The target is a Fis family transcriptional regulator.

Target sequence: MCGVGFAHDAFSTIDTMARTIPFARTAAAARARRNKTLLLPMPRTEADRICLQVHIALDAMRRGTGTASAAQTLCQAMILTGLLAEAGYGEATFEQMRNAEDVISAAFDRGQDSGVWSLDEQGFQQFAVIVSTYDRQLHRAPLAAVADASDRLERFRGGESFEQVARKRA

Starting nanobody, numbered sequentially along the chain: EVQLVESGGGLVQAGESLRLSCAASGSISFSSIMGWYRQPPGKQREGVAAIVGRRTTFYAESVKGRFAISKANAKNTVYLQMNSLRPEDTAVYYCKVDTPAGDYWGQGTQVTVSS

Backbone model:
Amino acid sequence: MCGVGFAHDAFSTIDTMARTIPFARTAAAARARRNKTLLLPMPRTEADRICLQVHIALDAMRRGTGTASAAQTLCQAMILTGLLAEAGYGEATFEQMRNAEDVISAAFDRGQDSGVWSLDEQGFQQFAVIVSTYDRQLHRAPLAAVADASDRLERFRGGESFEQVARKRA
Amino acid sequence: EVQLVESGGGLVQAGESLRLSCAASGSISFSSIMGWYRQPPGKQREGVAAIVGRRTTFYAESVKGRFAISKANAKNTVYLQMNSLRPEDTAVYYCKVDTPAGDYWGQGTQVTVSS
């Protein structure tokens, strides 16, 4: 399903994943962890940059010009939205999360079966709810919360040695 | 609070299959990340497969197409179906649950694949 294609890229391209998942590794994130700004949101320019990547991926999927990479970007955003909502930042209902999961899973099935990576209009509308929530979370949630959610996802997605992941404490 | 019990390990020949189970007790949320790690003899522990939500899955490149992670509808048990096993799959396999309250690990189950 969704995770099969996603897992292929996530685990097989650890170096590429590390280079493309920025906010836990950005200079801004590092400074915030050392300063009293851990309770403040990430810098607006960083949130805007991450959100732009997600919106571009969503738009490509809507237009039928999506890729496996675009679908992976959306899947990652969905997971982070759920992790942040569970931590108390932003609102995502169980139904919204379930709908988004079904939408992206179907998109992966189509992409893997046919090579066409797309969302129909209903799927776009349902997933856009999650993207909007994620956008608000990135702009409003404390930097520490976003970094923690990202680190939790990275530990599973990266397939990294336990020693490397275990030594990093948030 | 979360306790994990793995089962299903054992000794098998190359080409055979095994199914690992991990039963979780305690509070597991929809967004919790559950997964399997393994530690080969003399090597560091490495990620094998993970599942979040109902069916969003990740796999290590070395196991793609051979292993499948799944979660029971009850939400408290995760499975790892391991097909076409190879001697290099020999390891202690650990179940992990990642929650906002912390990481929880099982005790591990030995999988040994002989040629």
């Amino acid at each position: 399903m969704c995770g099969v294609g996603f897992a292929h890229d996530a685990f097989s391209t650890i170096d590429t994943m590390a280079r493309t998942i920025p906010f836990a590794r950005t200079a801004a994130a590092a400074r915030a962890r050392r300063n009293k700004t851990l309770l403040l949101p990430m810098p607006r320019t960083e949130a805007d940059r991450i959100c732009l990547q997600v919106h571009i991926a969503l738009d490509a999927m809507r237009r039928g010009t999506g890729t496996a990479s675009a679908a992976q970007t959306l899947c990652q955003a969905m997971i982070l939205t759920g992790l942040l909502a569970e931590a108390g930042y932003g609102e995502a209902t169980f139904e919204q999360m379930r709908n988004a999961e079904d939408v992206i899973s179907a998109a992966f099935d189509r992409g893997q079966d046919s090579g066409v990576w797309s969302l129909d209009e209903q799927g776009f509308q349902q997933f856009a709810v999650i993207v909007s929530t994620y956008d608000r979370q990135l702009h409003r949630a404390p930097l520490a919360a976003v970094a923690d959610a990202s680190d939790r996802l990275e530990r599973f997605r990266g397939g990294e040695s336990f020693e490397q992941v275990a030594r990093k404490r948030a | 609070e979360v306790q994990l019990v793995e089962s299903g390990g054992g000794l098998v020949q190359a080409g055979e299959s095994l199914r690992l189970s991990c039963a979780a007790s305690g509070s597991i949320s929809f967004s919790s990340i559950m997964g399997w790690y393994r530690q080969p003899p003399g090597k560091q522990r490495e990620g094998v497969a993970a599942i979040v939500g109902r069916r969003t899955t990740f796999y290590a490149e070395s196991v793609k197409g051979r292993f499948a992670i799944s979660k029971a509808n009850a939400k408290n048990t995760v499975y790892l179906q391991m097909n076409s096993l190879r001697p290099e799959d020999t390891a202690v396999y650990y179940c992990k649950v990642d929650t906002p309250a912390g990481d929880y690990w099982g005790q591990g189950t030995q999988v040994t694949v002989s040629s």

Every structure and binding verdict here comes from computation, not from experimental measurement.

The first design combines R55W in CDR2 with D103Y in CDR3. R55 hydrogen-bonds to the target's E101 and S105 and forms a salt bridge with its D102, while D103 grazes target R155. The predicted effect is negative, so the starting design remains the baseline. No reliable binding arrangement emerges. Losing a positive charge beside acidic residues may contribute, but the mutations are not tested separately.

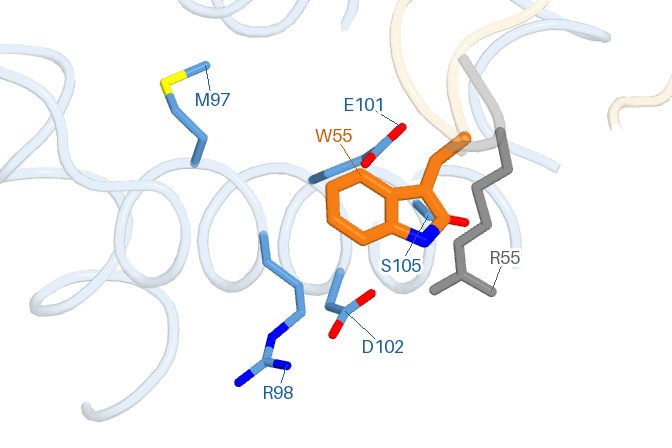
R55W, overlaid on the earlier design's pose near target E101, D102 and S105, with the old side chain gray, the new one orange and target residues blue. Here and below, any dashes link polar atoms that lie close in one sampled model; a bond that most other predictions lack is treated as absent in the text.

Next come S32N in CDR1 and F58L in CDR2. S32 brushes the target's E86, and F58 rests against its F6, F11, I79 and L153. The pair is predicted to be tolerated, with no gain, and is not kept. The binder repositions, leaving N32 just within reach of target R152 and L58 skimming I79 and L153. This aromatic packing thus seems dispensable in the starting design.

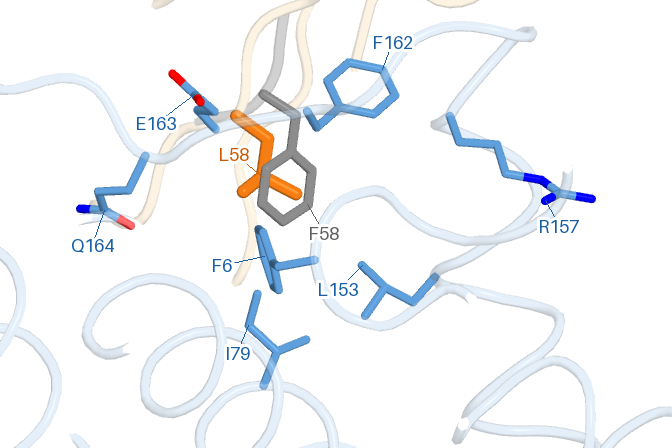
F58L with target F6, I79 and L153.

F30N replaces a CDR1 ring that lies against F94 and M97 on a target helix. It is predicted to be harmless, and the baseline stays. N30 only grazes F94, and the binder's R55 and T56 lose hydrogen bonds to target E101. The contacts do not explain why this costs so little.

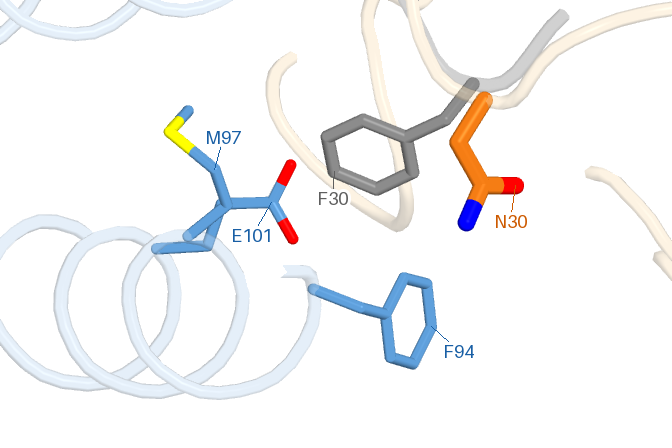
F30N with target F94, M97 and E101.

S32A removes a hydroxyl from a residue in faint contact with target E86. The predicted effect is neutral, and serine stays. A32 has no lasting target contact, and probably there was little to lose.

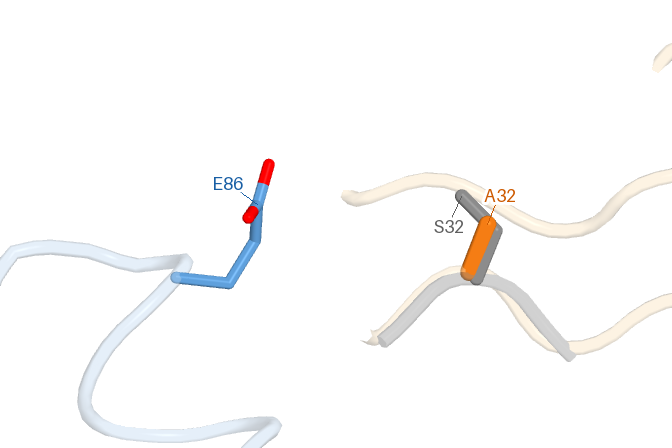
S32A with target E86.

D98L alters a CDR3 aspartate that forms salt bridges with the target's R152 and R155 and lies against its F156. The mutation is expected neither to help nor to hurt, and is dropped. The binder shifts, and L98 keeps only the F156 contact. Exposed salt bridges often yield little once the cost of shedding water is paid, which may apply here.

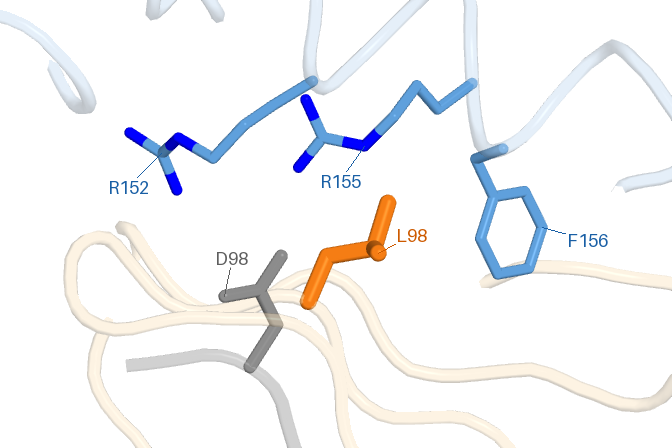
D98L with target R152, R155 and F156.

V52Y enlarges a CDR2 residue that scarcely reaches the target's I79 and E101. It is predicted to be strongly advantageous and becomes the baseline. Y52 settles against target I79 and M97, although the binder's S31 loses a hydrogen bond to the backbone of target G82. The ring likely fills a hydrophobic space between helices that valine leaves open.

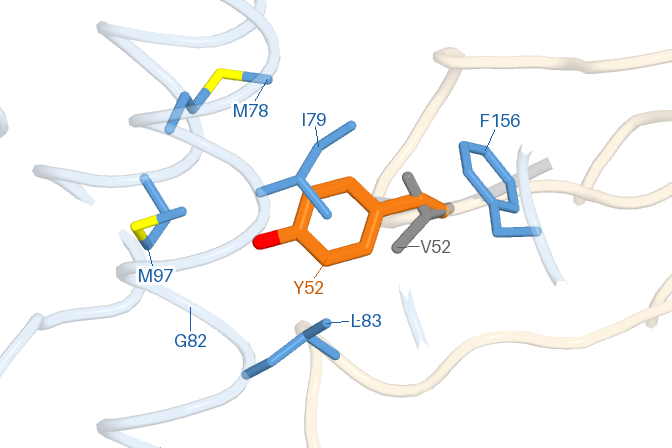
V52Y with target M78, I79, M97 and F156.

The following design adds G53H, R55H and T99Y. G53 grazes target E101, R55 bonds to E101, D102 and S105, and T99 in CDR3 brushes E86 and R152. The predicted effect is strongly negative, and all three are discarded. In a shifted complex, H53 meets target F94, M97, R98 and E101, H55 trades the D102 salt bridge for a hydrogen bond, and Y99 skims R152. The lost charge or the lost flexibility of glycine could outweigh the added contacts.

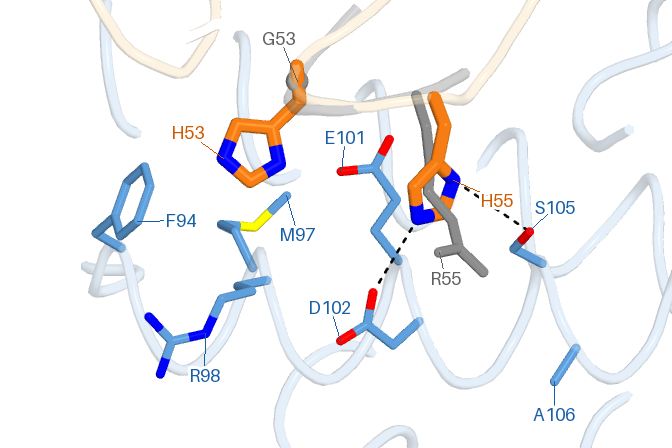
R55H and G53H with target M97, E101, D102 and S105.

Y52K puts lysine in place of the ring lying against target I79 and M97. This is predicted to be highly damaging, so tyrosine stays. K52 reaches I79 and L83 but leaves M97, and as the binder moves, R55 loses its salt bridge to target D102. Length alone seems insufficient, since this hydrophobic site is a poor home for a charge.

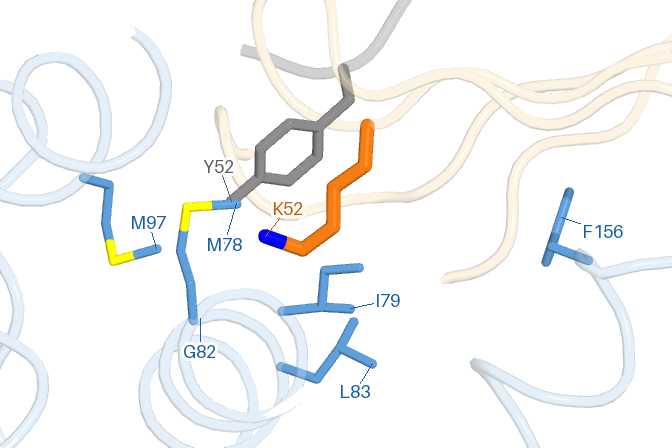
Y52K with target I79, L83 and M97.

S32Y, G53A and T57Y arrive together. In the baseline, S32 now hydrogen-bonds to target E86, while G53 grazes E101 and T57 grazes M1 and C2. The set is expected to hurt and is not kept. The binder shifts, Y32 leans on E86 without the hydrogen bond, A53 still skims E101, and Y57 brushes target residues E163 to A166. The extra bulk may disturb the fit, though no single mutation can be blamed.

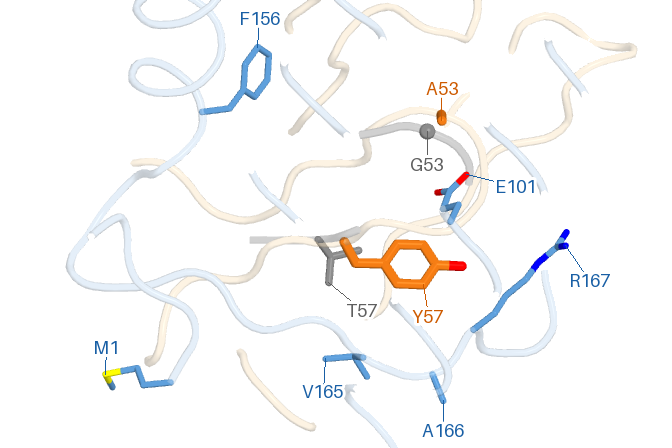
T57Y and G53A with target M1, E101, V165 and A166.

T56V swaps a hydroxyl for a methyl group in CDR2, where both backbone and side chain hydrogen-bond to target E101. The mutation is predicted to be harmful, and threonine stays. V56 still touches E101, but the bonds are gone and the binder moves. Because the two residues are similar in shape, the hydroxyl is probably what matters.

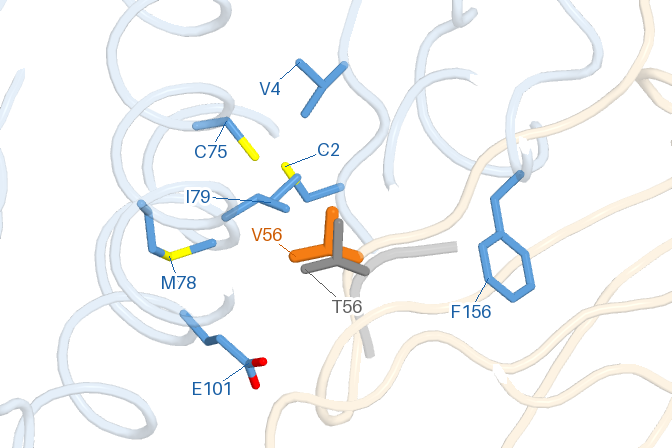
T56V with target M78, I79 and E101.

F30W is paired with R54D in CDR2. F30 contacts the target's T93, F94 and M97, while R54 lies against its R98, bonds through the backbone to E101 and forms a salt bridge with D102. Together they are predicted to be tolerated, leaving the baseline unchanged. With the binder repositioned, W30 spreads over F94, M97, R98 and E101. D54 keeps the backbone bond but places its negative charge near E101, so a gain and a loss may be cancelling.

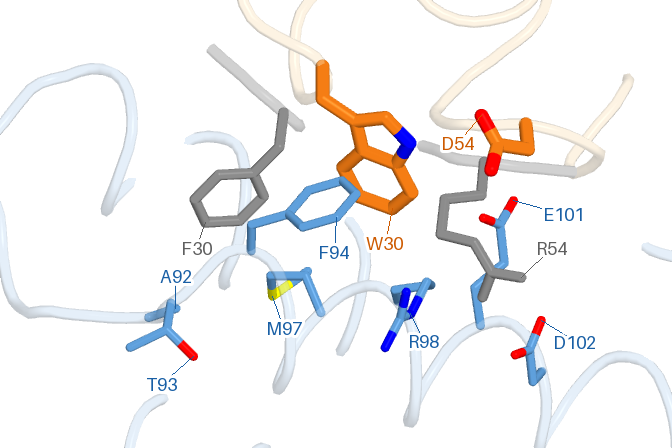
F30W and R54D with target F94, M97, R98, E101 and D102.

Another design joins S32I with R54S, replacing the side chains that bond to target E86 and D102, respectively. Its predicted effect is negative, and it is set aside. I32 touches E86 without a hydrogen bond, and S54 bonds to E101 instead of D102. Since the previous design gives up the same salt bridge without net harm, bulk at binder position 32 is a plausible cause, though an unproven one.

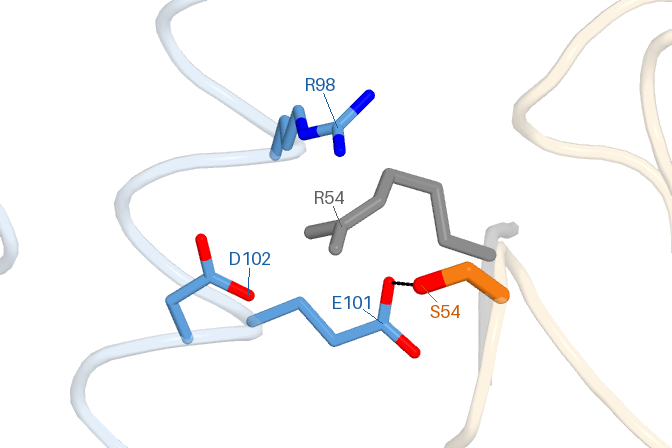
R54S with target R98, E101 and D102.

G53P and F58Y both fall in CDR2, where G53 grazes target E101 and F58 now rests against R157. The pair is expected to hurt badly and is discarded. The model finds no dependable placement for this binder. Proline restricts the backbone and may distort the loop, but the tyrosine's share is unknown.

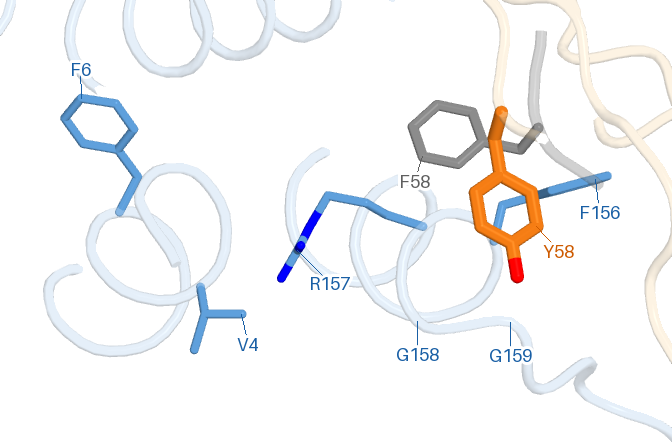
F58Y with target F156, R157 and G158.

F30Q exchanges the ring against target T93, F94 and M97 for an amide. It is predicted to be harmless but brings no gain, so it is not kept. Q30 retains only F94, and the binder shifts, bringing T56 against target M78. Like F30N, this suggests that phenylalanine is not essential here.

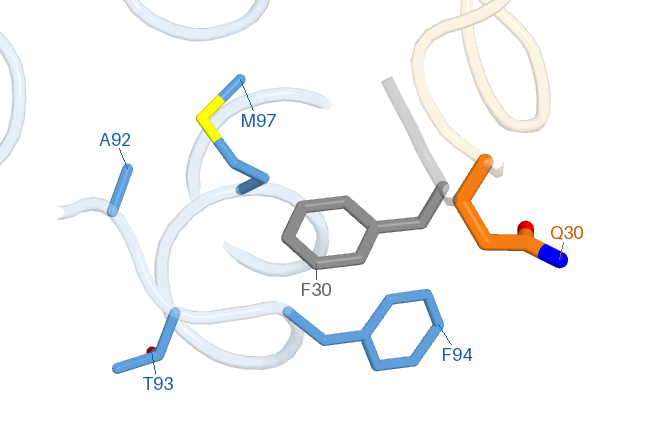
F30Q with target T93, F94 and M97.

F30Y comes with P100A in CDR3. F30 again starts against the target's T93, F94 and M97, and P100 lies against its E86 and A87. The pair is predicted to be helpful, and both mutations join the baseline. Y30 contacts F94, M97 and R98 and hydrogen-bonds to E101, while A100 keeps proline's partners. The binder's S31 also regains its bond to target G82. Tyrosine plausibly suits a hydrophobic patch with an acidic edge, but alanine may share the credit.

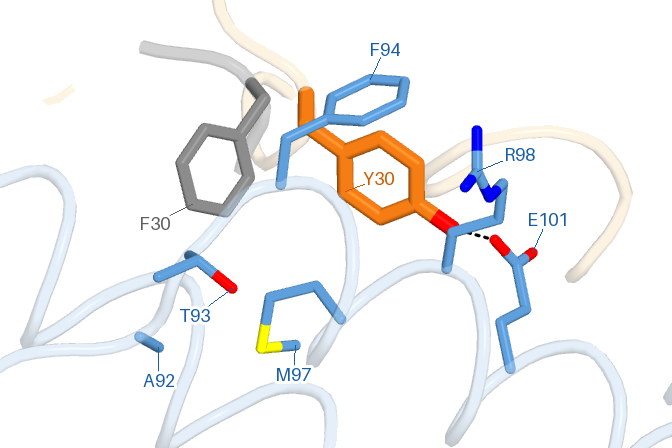
F30Y with target F94, M97, R98 and E101.

S29T and I33W in CDR1 are then combined with A50M in CDR2. S29 hydrogen-bonds to the target's E86, I33 contacts its L83 and F156, and A50 also touches F156. The predicted effect is positive, and all three are carried forward. T29 preserves the hydrogen bond, W33 lies against R155 and F156, and M50 stays on F156. As the binder resettles, R55 gains a salt bridge with target D109. Larger side chains may enclose F156 better, although none is tested alone.

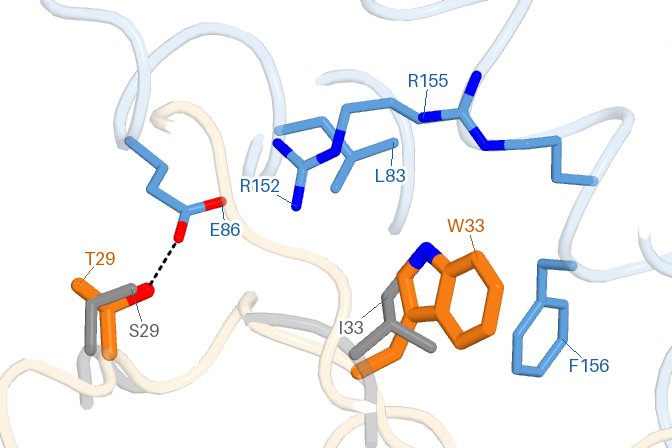
I33W and S29T with target L83, E86, R155 and F156.

T99Q lengthens a residue that only brushes target E86 and R152. It is predicted to be damaging, so threonine stays. Q99 merely skims R152, but the binder shifts. Y30 and S31 gain backbone hydrogen bonds to E86, while S32 loses its bond there, W33 leaves target R155 and framework Y37 leaves target G159. The harm therefore seems indirect.

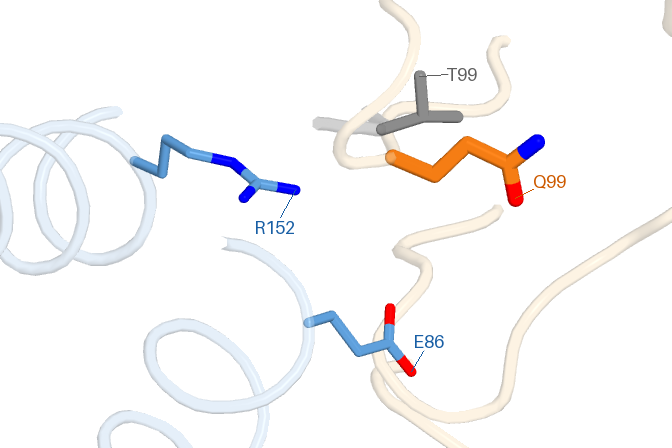
T99Q with target E86 and R152.

The best design carries S29T, F30Y, I33W, A50M, V52Y and P100A. It is predicted to bind far better than the start, with a confidently modelled interface.

Final sequence: EVQLVESGGGLVQAGESLRLSCAASGSITYSSWMGWYRQPPGKQREGVAMIYGRRTTFYAESVKGRFAISKANAKNTVYLQMNSLRPEDTAVYYCKVDTAAGDYWGQGTQVTVSS

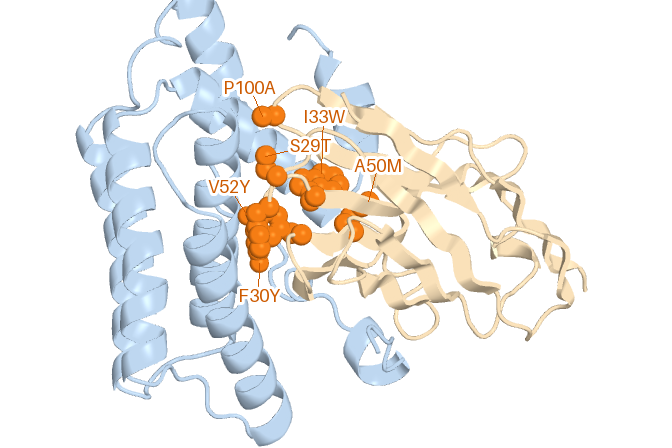
The final complex, with the target pale blue, the binder pale orange and side chains that differ from the start as orange spheres.

For this target, the predictions most clearly favor an aromatic side chain at binder position 52, where tyrosine meets the target's M78, I79, M97 and F156. They also favor a hydroxyl at binder position 56 to bond with target E101. With less certainty, because the mutations come in groups, they favor large hydrophobic residues at 33 and 50 around target F156, tyrosine at 30 reaching from target F94 and M97 to E101, and arginine at 55 facing the acidic helix. Small hydroxyl-bearing residues at 29 and 32 suit target E86, and alanine fits at 100. The salt bridges from binder positions 54 and 98 appear less critical.

The predictions argue against lysine at 52, valine at 56 and a longer side chain at 99. Every design that replaces the binder's G53 or R55, or puts a bulky hydrophobic residue at 32, is also predicted to bind worse, though always alongside other mutations.